# Antibody Fv variants against reactive intermediate/imine deaminase

The starting design is an antibody Fv that sits mainly on surface loops of its target, reactive intermediate/imine deaminase. All structures and binding effects here are computed, not measured.

Target sequence: MKRVIFTNNAPAPIGPYSQAIENNGMLFISGQVPIDPATGKIVEGSIAEQTRQVMENIRAIVNAANFGNDLSKILKCTIYLSDMSLFGAMNEVYGTYFPTQPPARAAFAVKGLPLGALVEIEAVAMR

Starting design: VH: QVQLVQSGAEVKKPGASVKVSCKAFGYTFTDYNIHWVRQAPGQGLEWVGWIFPEYDVTNYAQKFQGRVTMTRDTSISTAYMELSRLRSDDTAVYYCARNEGDDLHFGIWGQGTMVTVSS VL: DIQMTQSPSSVSASVGDRVTIACRASESINSALNWYQQRPGKAPQLLIYAADDLESGVPSRFSGSGSGTDFTLTINSLQPEDFATYYCQQGSSYSLTFGGGTKLEIK

Co-folded model of the target and the binder:
């Protein structure tokens, strides 16, 4: 039976989705936008600041699901950018969250992201 | 058809409370947030707050903190906004609206509920 | 809260005219800007979302532009049904805000 994950330490859902779903040791994490859950706003700054906030939102969800506080259990990330010119700076911040054995990854640009975000990242983890 | 239908007009005295209802039709009620937006006579639109019905999670505008309560009854697909300690400047049309999926724009609005606060 | 400033507060124009309405955010909202039309006694209706995307069923004479803090709604070749009040709204924050409105009146 699927288990719904919810934490106040990540942005609340605003549509028909959960922050994450866990079933049989697999954790499916909805695409995170760079909303600071304390302010409810997209964080100020460039793609670097937005990427950091996205990764911290993912960390909060992983922690709430009891999948640890490091991101070592993440197997897959999919990165959506508002423009491919943002890739280099995004990648520098993203890489600091995976010092060893980074997950499988796709990254590409899309026409637009929710809330005017520059970046959105979804992830899959396993116990 | 996706539709939001609100309760009828209310006349209240200062200090009272009012509870406005918003019944959803044509979609899965628990899948979307319901927002409340008010408009005083001759004035602009003012966001009051939202509720996410699935988890009963709310977010209120700072101005209304402590006076507004948003609730829902998922068995009848209905959201409620209760405003307490009413003042004459709470006289307004109160709308409910649904945000569209992963974004905060409103394609679906209720017809509005006039709340008049007078002594 | 992100403050939204609309200008002008009112404008008089004739059928067939081109009108522009400005909206400014107190901080960057990237493309998270929506426009609504409200006719007297009616609920608002969505015209444009994400700065420049037309809602289904909205005439092509309406267009939106801008990003960051400065946004514009343009109405080309005004029609009699376009005389209404227009509101911008930011969707970048879970604490939403509207502009003060622009009343478009027949000259």
């Amino acid at each position: 039976m699927k288990r719904v994950i919810f934490t106040n330490n990540a942005p609340a859902p605003i549509g028909p989705y959960s922050q994450a779903i866990e079933n049989n040791g697999m954790l499916f994490i909805s695409g995170q936008v760079p909303i600071d859950p304390a302010t409810g706003k997209i964080v100020e700054g460039s793609i670097a600041e937005q990427t950091r906030q996205v990764m911290e939102n993912i960390r909060a969800i992983v922690n709430a699901a009891n999948f640890g506080n490091d991101l070592s259990k993440i197997l897959k990330c999919t990165i959506y950018l508002s423009d491919m010119s943002l890739f280099g700076a995004m990648n520098e911040v993203y890489g600091t969250y995976f010092p060893t054995q980074p997950p499988a990854r796709a990254a590409f640009a899309v026409k637009g992201l929710p809330l005017g975000a520059l970046v959105e990242i979804e992830a899959v983890a396993m116990r | 058809q996706v539709q939001l239908v609100q309760s009828g007009a209310e006349v209240k005295k200062p200090g009272a409370s009012v509870k406005v209802s918003c019944k959803a039709f044509g979609y899965t009620f628990t899948d979307y947030n319901i927002h409340w937006v008010r408009q005083a006579p001759g004035q602009g639109l003012e966001w009051v707050g939202w509720i996410f019905p699935e988890y009963d999670v709310t977010n209120y505008a700072q101005k209304f903190q402590g006076r507004v309560t948003m609730t829902r009854d998922t068995s009848i697909s209905t959201a409620y906004m209760e405003l307490s300690r009413l003042r004459s400047d709470d006289t307004a049309v109160y709308y409910c609206a649904r945000n569209e999926g992963d974004d905060l724009h409103f394609g679906i609005w209720g017809q509005g509920t006039m709340v008049t606060v007078s002594s | 809260d992100i403050q939204m400033t609309q200008s002008p507060s009112s404008v008089s124009a004739s059928v067939g005219d081109r009108v522009t309405i400005a909206c400014r955010a107190s901080e960057s909202i990237n493309s998270a800007l929506n426009w609504y039309q409200q006719r007297p006694g009616k609920a608002p209706q969505l015209l444009i979302y994400a700065a420049d995307d037309l809602e289904s069923g909205v005439p092509s004479r309406f267009s939106g532009s801008g990003s960051g803090t400065d946004f514009t709604l343009t109405i080309n070749s005004l029609q009699p049904e376009d005389f209404a009040t227009y509101y911008c709204q930011q969707g970048s924050s879970y604490s939403l805000t509207f502009g003060g409105g622009t009343k478009l009146e027949i000259k």

Numbering runs sequentially along each chain. Binder residues carry a VH or VL label, and unlabelled residues belong to the target.

VH covers the target loop from Pro13 to Tyr17, with VH Leu104 reaching both Ile14 and Leu115. VL Tyr94 lies against Ile14 and Ile35 and hydrogen-bonds to the backbone of Ala12 and Gly40, while VL Glu27 forms a salt bridge with Lys41. Each trial modifies the incumbent, the best design so far, and is compared with it.

## Trial 1: VH L104I/VL G91L

Put simply, VH L104I/VL G91L is predicted to make this binder stick far less tightly. In the incumbent, VH Leu104 of CDR-H3 rests against Ile14 and Leu115, and VL Gly91 of CDR-L3 grazes Leu115. The variant cannot be placed reliably. Altered branching and added bulk may crowd Leu115, but the changes are not separated, and neither is kept.

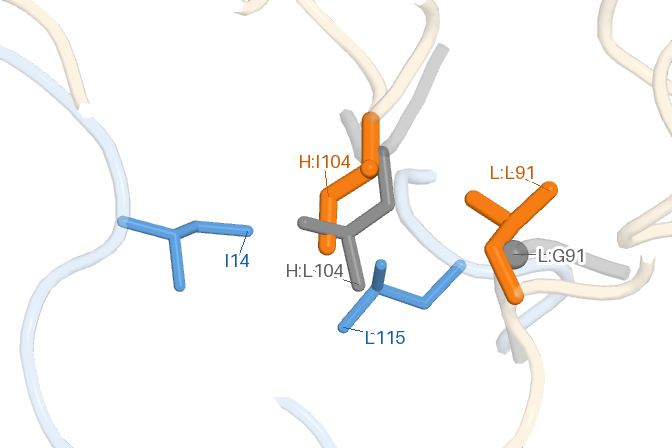
VH L104I/VL G91L is overlaid on the earlier design's pose, with old side chains gray, new ones orange, and target Ile14 and Leu115 blue. Dashes in these pictures mark polar contacts in a single prediction; the text counts only contacts that most of the models share.

## Trial 2: VH D31S/Y32H

With VH D31S/Y32H applied, predicted binding is roughly maintained. Both original CDR-H1 residues touch Pro16. VH Ser31 preserves that contact, whereas VH His32 has no consistent partner. This edge of the interface apparently needs neither the negative charge nor the tyrosine ring. The incumbent stays.

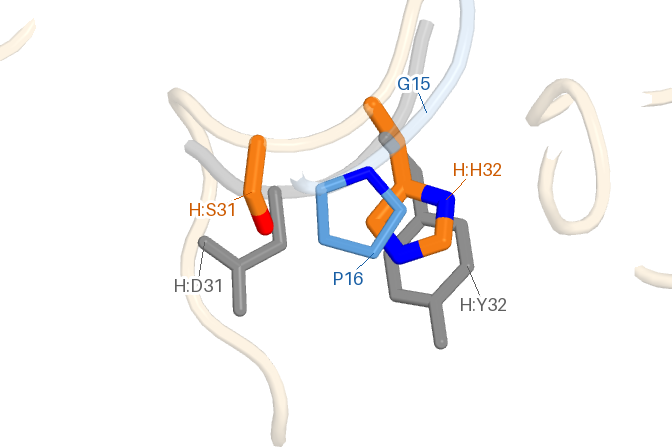
VH D31S/Y32H is shown beside target Gly15 and Pro16.

## Trial 3: VH L104Y

The VH L104Y change severely hurts modelled binding. Leucine's contacts with Ile14 and Leu115 give way to an uncertain binding arrangement. A large ring with a polar tip probably fits poorly against these aliphatic side chains, and leucine is retained.

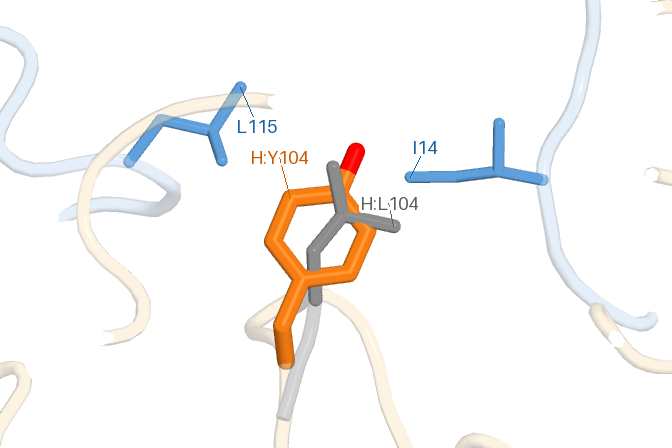
VH L104Y appears with target Ile14 and Leu115.

## Trial 4: VH L104Y/VL Y94F

Once VH L104Y/VL Y94F is introduced, the binder is expected to bind more loosely. Besides replacing the leucine, this removes the hydroxyl from VL Tyr94, the CDR-L3 residue that hydrogen-bonds to the Ala12 backbone. The penalty is smaller than for VH L104Y alone, but neither variant has dependable contacts to explain why. Both changes are dropped.

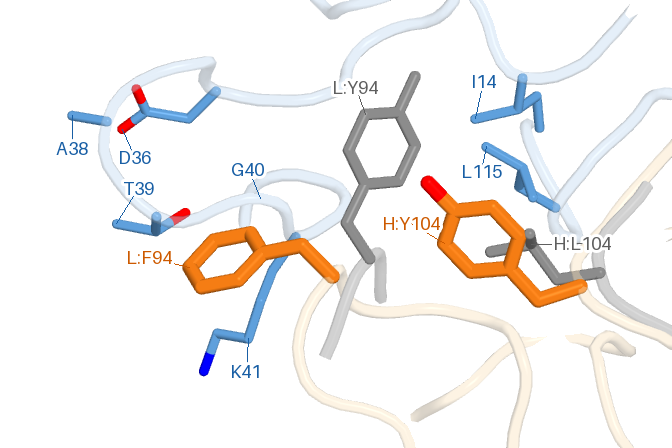
VH L104Y/VL Y94F is overlaid on the earlier design's pose near target Ile14, Gly40, Lys41 and Leu115.

## Trial 5: VH F52I/L104V

Following VH F52I/L104V, this binder is predicted to bind much less tightly. The incumbent sets VH Phe52 of CDR-H2 against Pro13, while the variant has no well-defined placement. Isoleucine gives up the aromatic face, and valine may be too short to span Ile14 and Leu115. Either could be responsible, and the incumbent stands.

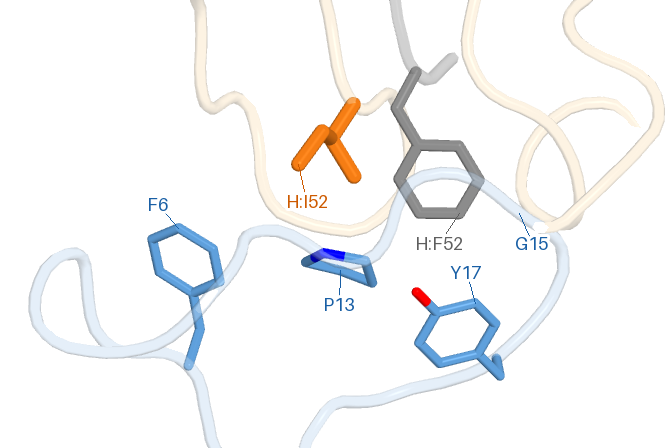
VH F52I is shown among target Phe6, Pro13, Gly15 and Tyr17.

## Trial 6: VH D31L/L104V

In short, VH D31L/L104V makes the computed grip far weaker. The original residues meet Pro16 and the Ile14 and Leu115 patch, respectively, but their replacements cannot be located with confidence. Valine is the common suspect with the previous trial, although it is never tested alone. The pair is set aside.

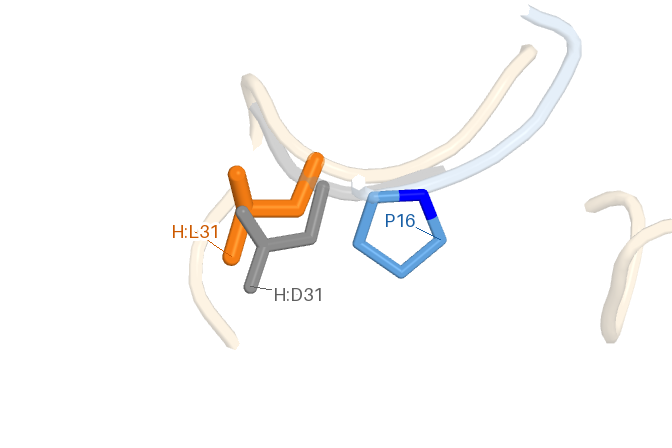
VH D31L appears next to target Pro16.

## Trial 7: VH Y32W/VL S92K

With VH Y32W/VL S92K applied, expected binding is greatly reduced. Beforehand, VH Tyr32 touches Pro16, and VL Ser92 of CDR-L3 brushes Ile35, Gly40, Lys41, Ile42 and Leu115. Afterwards, no convincing complex emerges. Lysine could be cramped there or repelled by Lys41, though the larger tryptophan may also contribute. Neither carries forward.

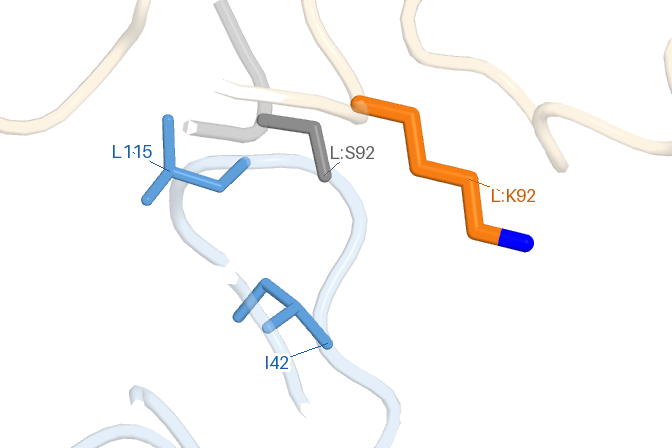
VL S92K is shown with target Ile42 and Leu115.

## Trial 8: VH F52Y/VL S92I

Once VH F52Y/VL S92I is in place, the modelled binder holds far more loosely. The ring beside Pro13 gains a hydroxyl, and a branched side chain replaces the serine near Ile42. The new contacts are unresolved. Limited room around VL Ser92 would fit both substitutions there, but each has a companion change. The starting design remains the incumbent.

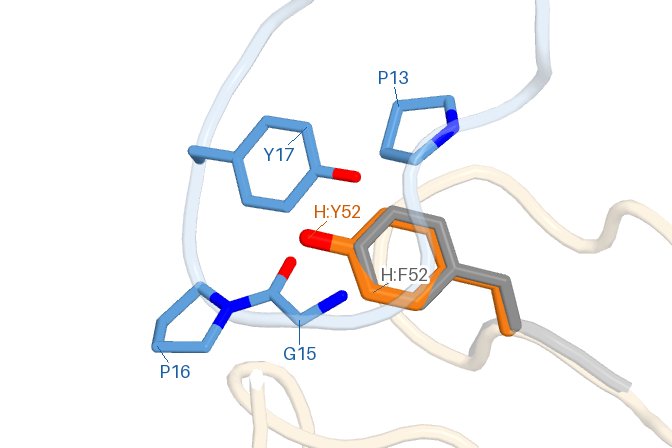
VH F52Y is overlaid on the earlier design's pose beside target Pro13, Gly15, Pro16 and Tyr17.

## Trial 9: VH N33L/F106L

The VH N33L/F106L change helps predicted binding, and the variant becomes the incumbent. VH Leu33 in CDR-H1 meets Ile14 as asparagine does, plausibly with a better hydrophobic match. VH position 106 in CDR-H3 makes no persistent target contact with either side chain, but could act indirectly, so credit belongs to the pair.

Elsewhere, VH Trp50 comes against Ile14. VH Tyr32 leaves Pro16, VH Asp102 leaves Pro114, and VH Asn99 loses its hydrogen bond to the Ile14 backbone.

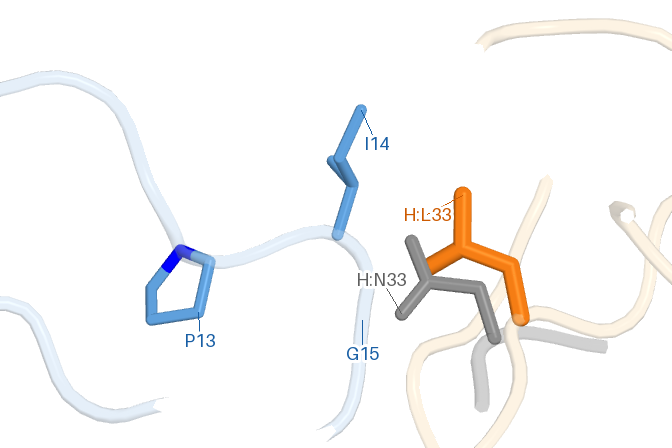
VH N33L appears with target Pro13, Ile14 and Gly15.

## Trial 10: VH F52Q/VL S31N

Following VH F52Q/VL S31N, this binder is expected to bind more tightly, and both changes join the incumbent. VH Gln52 trades the ring's contact with Pro13 and Gly15 for a hydrogen bond to the Pro13 backbone. An amide may suit this accessible stretch of main chain. VL Asn31 in CDR-L1 keeps serine's light contact with Gly116 and also skims Leu113. Their contributions cannot be separated.

VH Asn99 regains its bond to Ile14, VH Tyr55 reaches Phe6, and VL Tyr94 reaches Pro11. Meanwhile, VH Trp50 leaves Ile14 and VL Ser93 loses its bond to the Gly40 backbone.

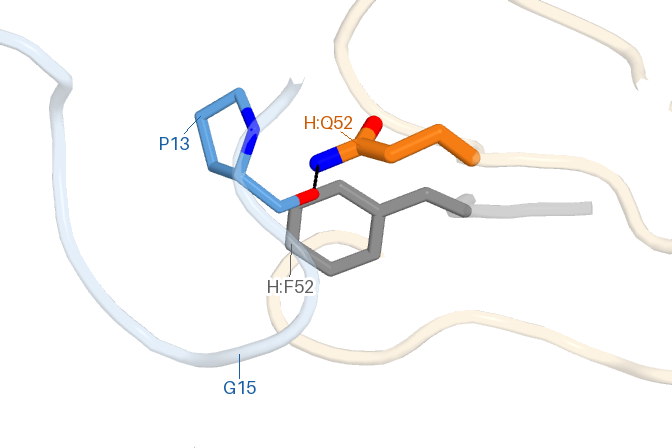
VH F52Q is shown beside target Pro13 and Gly15.

## Trial 11: VH Y55E/VL S95P

Put simply, VH Y55E/VL S95P is computed to make the binder stick much less tightly. In the incumbent, VH Tyr55 of CDR-H2 lies against Phe6 and Pro13, while VL Ser95 has no stable target contact. The variant's position is uncertain. Glutamate brings charge to a nonpolar patch, and proline might distort CDR-L3. Neither is kept.

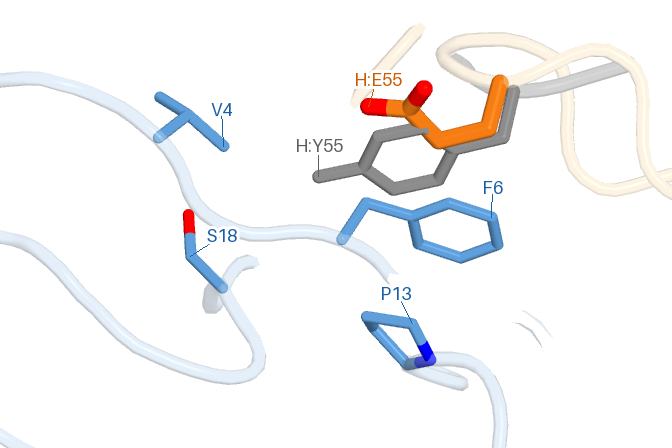
VH Y55E appears among target Val4, Phe6, Pro13 and Ser18.

## Trial 12: VH L33Y/L104Y

With VH L33Y/L104Y applied, predicted binding falls sharply. Both leucines contact Ile14, and the tyrosines yield no trustworthy arrangement. Since VH L104Y alone is very damaging in the starting design, this says little about VH Tyr33. Both leucines stay.

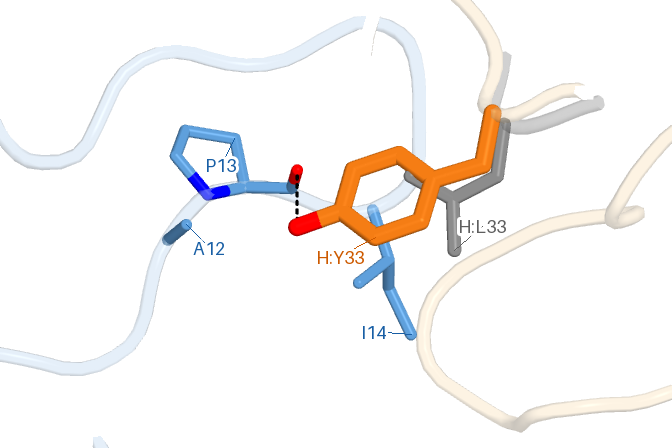
VH L33Y is shown with target Ala12, Pro13 and Ile14.

## Trial 13: VL G91A

The VL G91A change helps modelled binding and enters the incumbent. Alanine, like glycine, only grazes Leu115, and the gains appear in its neighbours. VL Ser92 forms a main-chain hydrogen bond with the Ile42 backbone, while VL Ser93 recovers its bond to Gly40 and leans on Lys41. VH Asp103 loses a hydrogen bond to the Leu115 backbone. Alanine may steady CDR-L3 by limiting flexibility while adding little bulk.

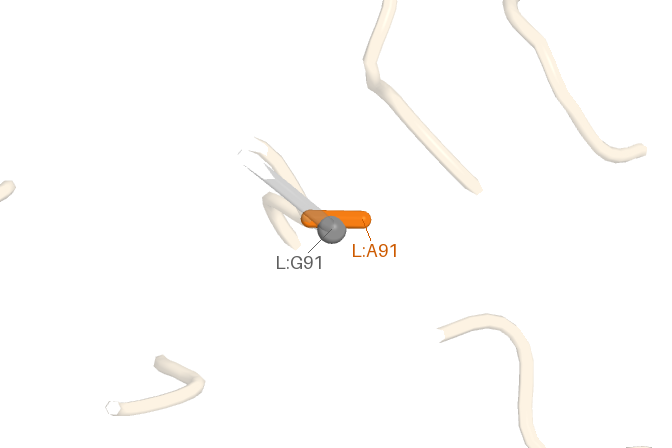
VL G91A is shown with no target residue close enough to draw.

## Trial 14: VH Y55E

Once VH Y55E is introduced alone, the binder is predicted to bind more loosely. Glutamate still touches Phe6 but loses Pro13, and the returning bond from VH Asp103 to Leu115 does not appear to compensate. An aromatic ring probably covers this nonpolar surface better than a carboxylate. Tyrosine is retained.

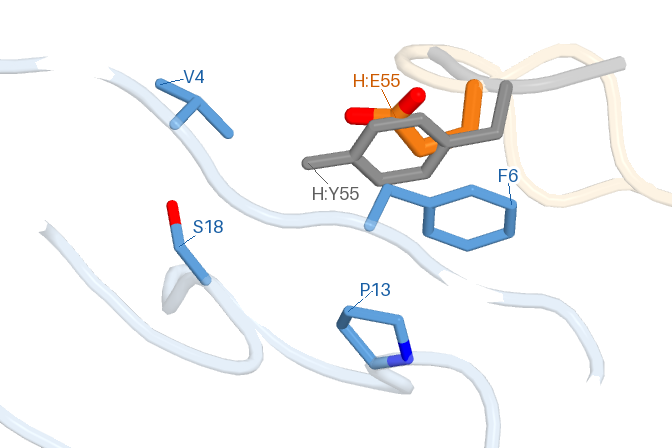
VH Y55E is shown near target Val4, Phe6, Pro13 and Ser18.

## Trial 15: VH L104K

Following VH L104K, this binder is expected to bind far less tightly. Leucine bridges Ile14 and Leu115, whereas the lysine variant finds no settled position. Burying a charge against hydrophobic residues is a likely cost. The incumbent is unchanged.

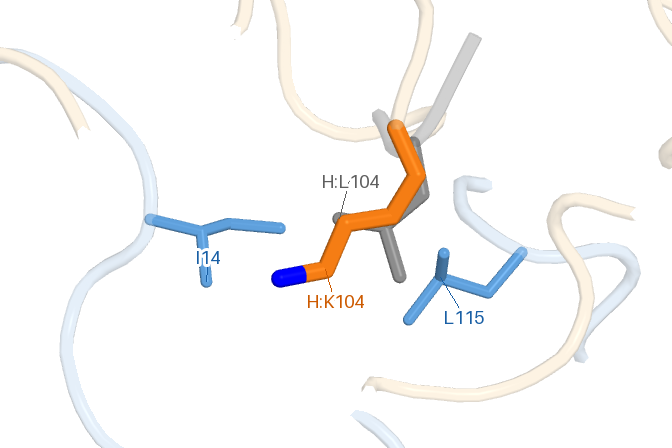
VH L104K appears beside target Ile14 and Leu115.

## Final design: VH N33L/F52Q/F106L and VL S31N/G91A

The best of the series is the trial 13 variant. Its predicted binding is far better than that of the starting design, and its interface is modelled with confidence.

Final sequence: VH: QVQLVQSGAEVKKPGASVKVSCKAFGYTFTDYLIHWVRQAPGQGLEWVGWIQPEYDVTNYAQKFQGRVTMTRDTSISTAYMELSRLRSDDTAVYYCARNEGDDLHLGIWGQGTMVTVSS VL: DIQMTQSPSSVSASVGDRVTIACRASESINNALNWYQQRPGKAPQLLIYAADDLESGVPSRFSGSGSGTDFTLTINSLQPEDFATYYCQQASSYSLTFGGGTKLEIK

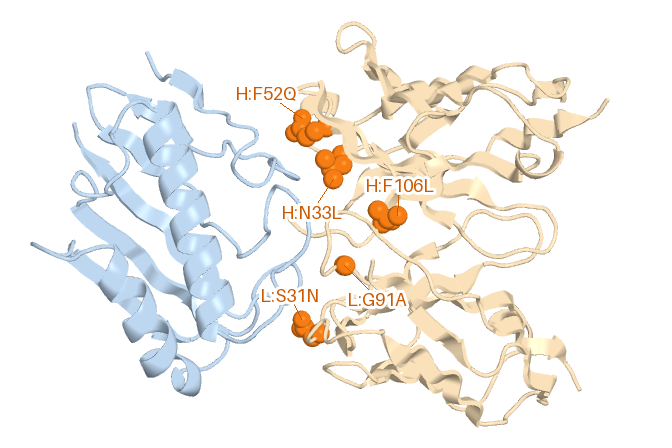
The whole final complex shows the target in pale blue, the binder in pale orange, and side chains that differ from the start as orange spheres.

## What this target wants from a binder

The predictions favor aliphatic contact around Ile14 and Leu115. VH Leu104 has the clearest support, with VH Leu33 joining it as part of a paired change. They also favor aromatic VH Tyr55 over Phe6 and Pro13. VL Tyr94 spans Pro11, Ile14, Ile35 and Gly40, though it is never varied alone.

Around this core, the preferred design hydrogen-bonds to target backbone: VH Gln52 to Pro13, VH Asn99 to Ile14, VL Asn30 to Gly116, and CDR-L3 to Ala12, Gly40 and Ile42. Alanine is favored over glycine at VL position 91, and acidic VL Glu27 pairs with Lys41.

The predictions argue against tyrosine or lysine at VH position 104 and glutamate at VH position 55. Beta-branched residues at VH position 104 and bulky ones at VL positions 91 and 92 also look risky, although that evidence comes only from combined changes.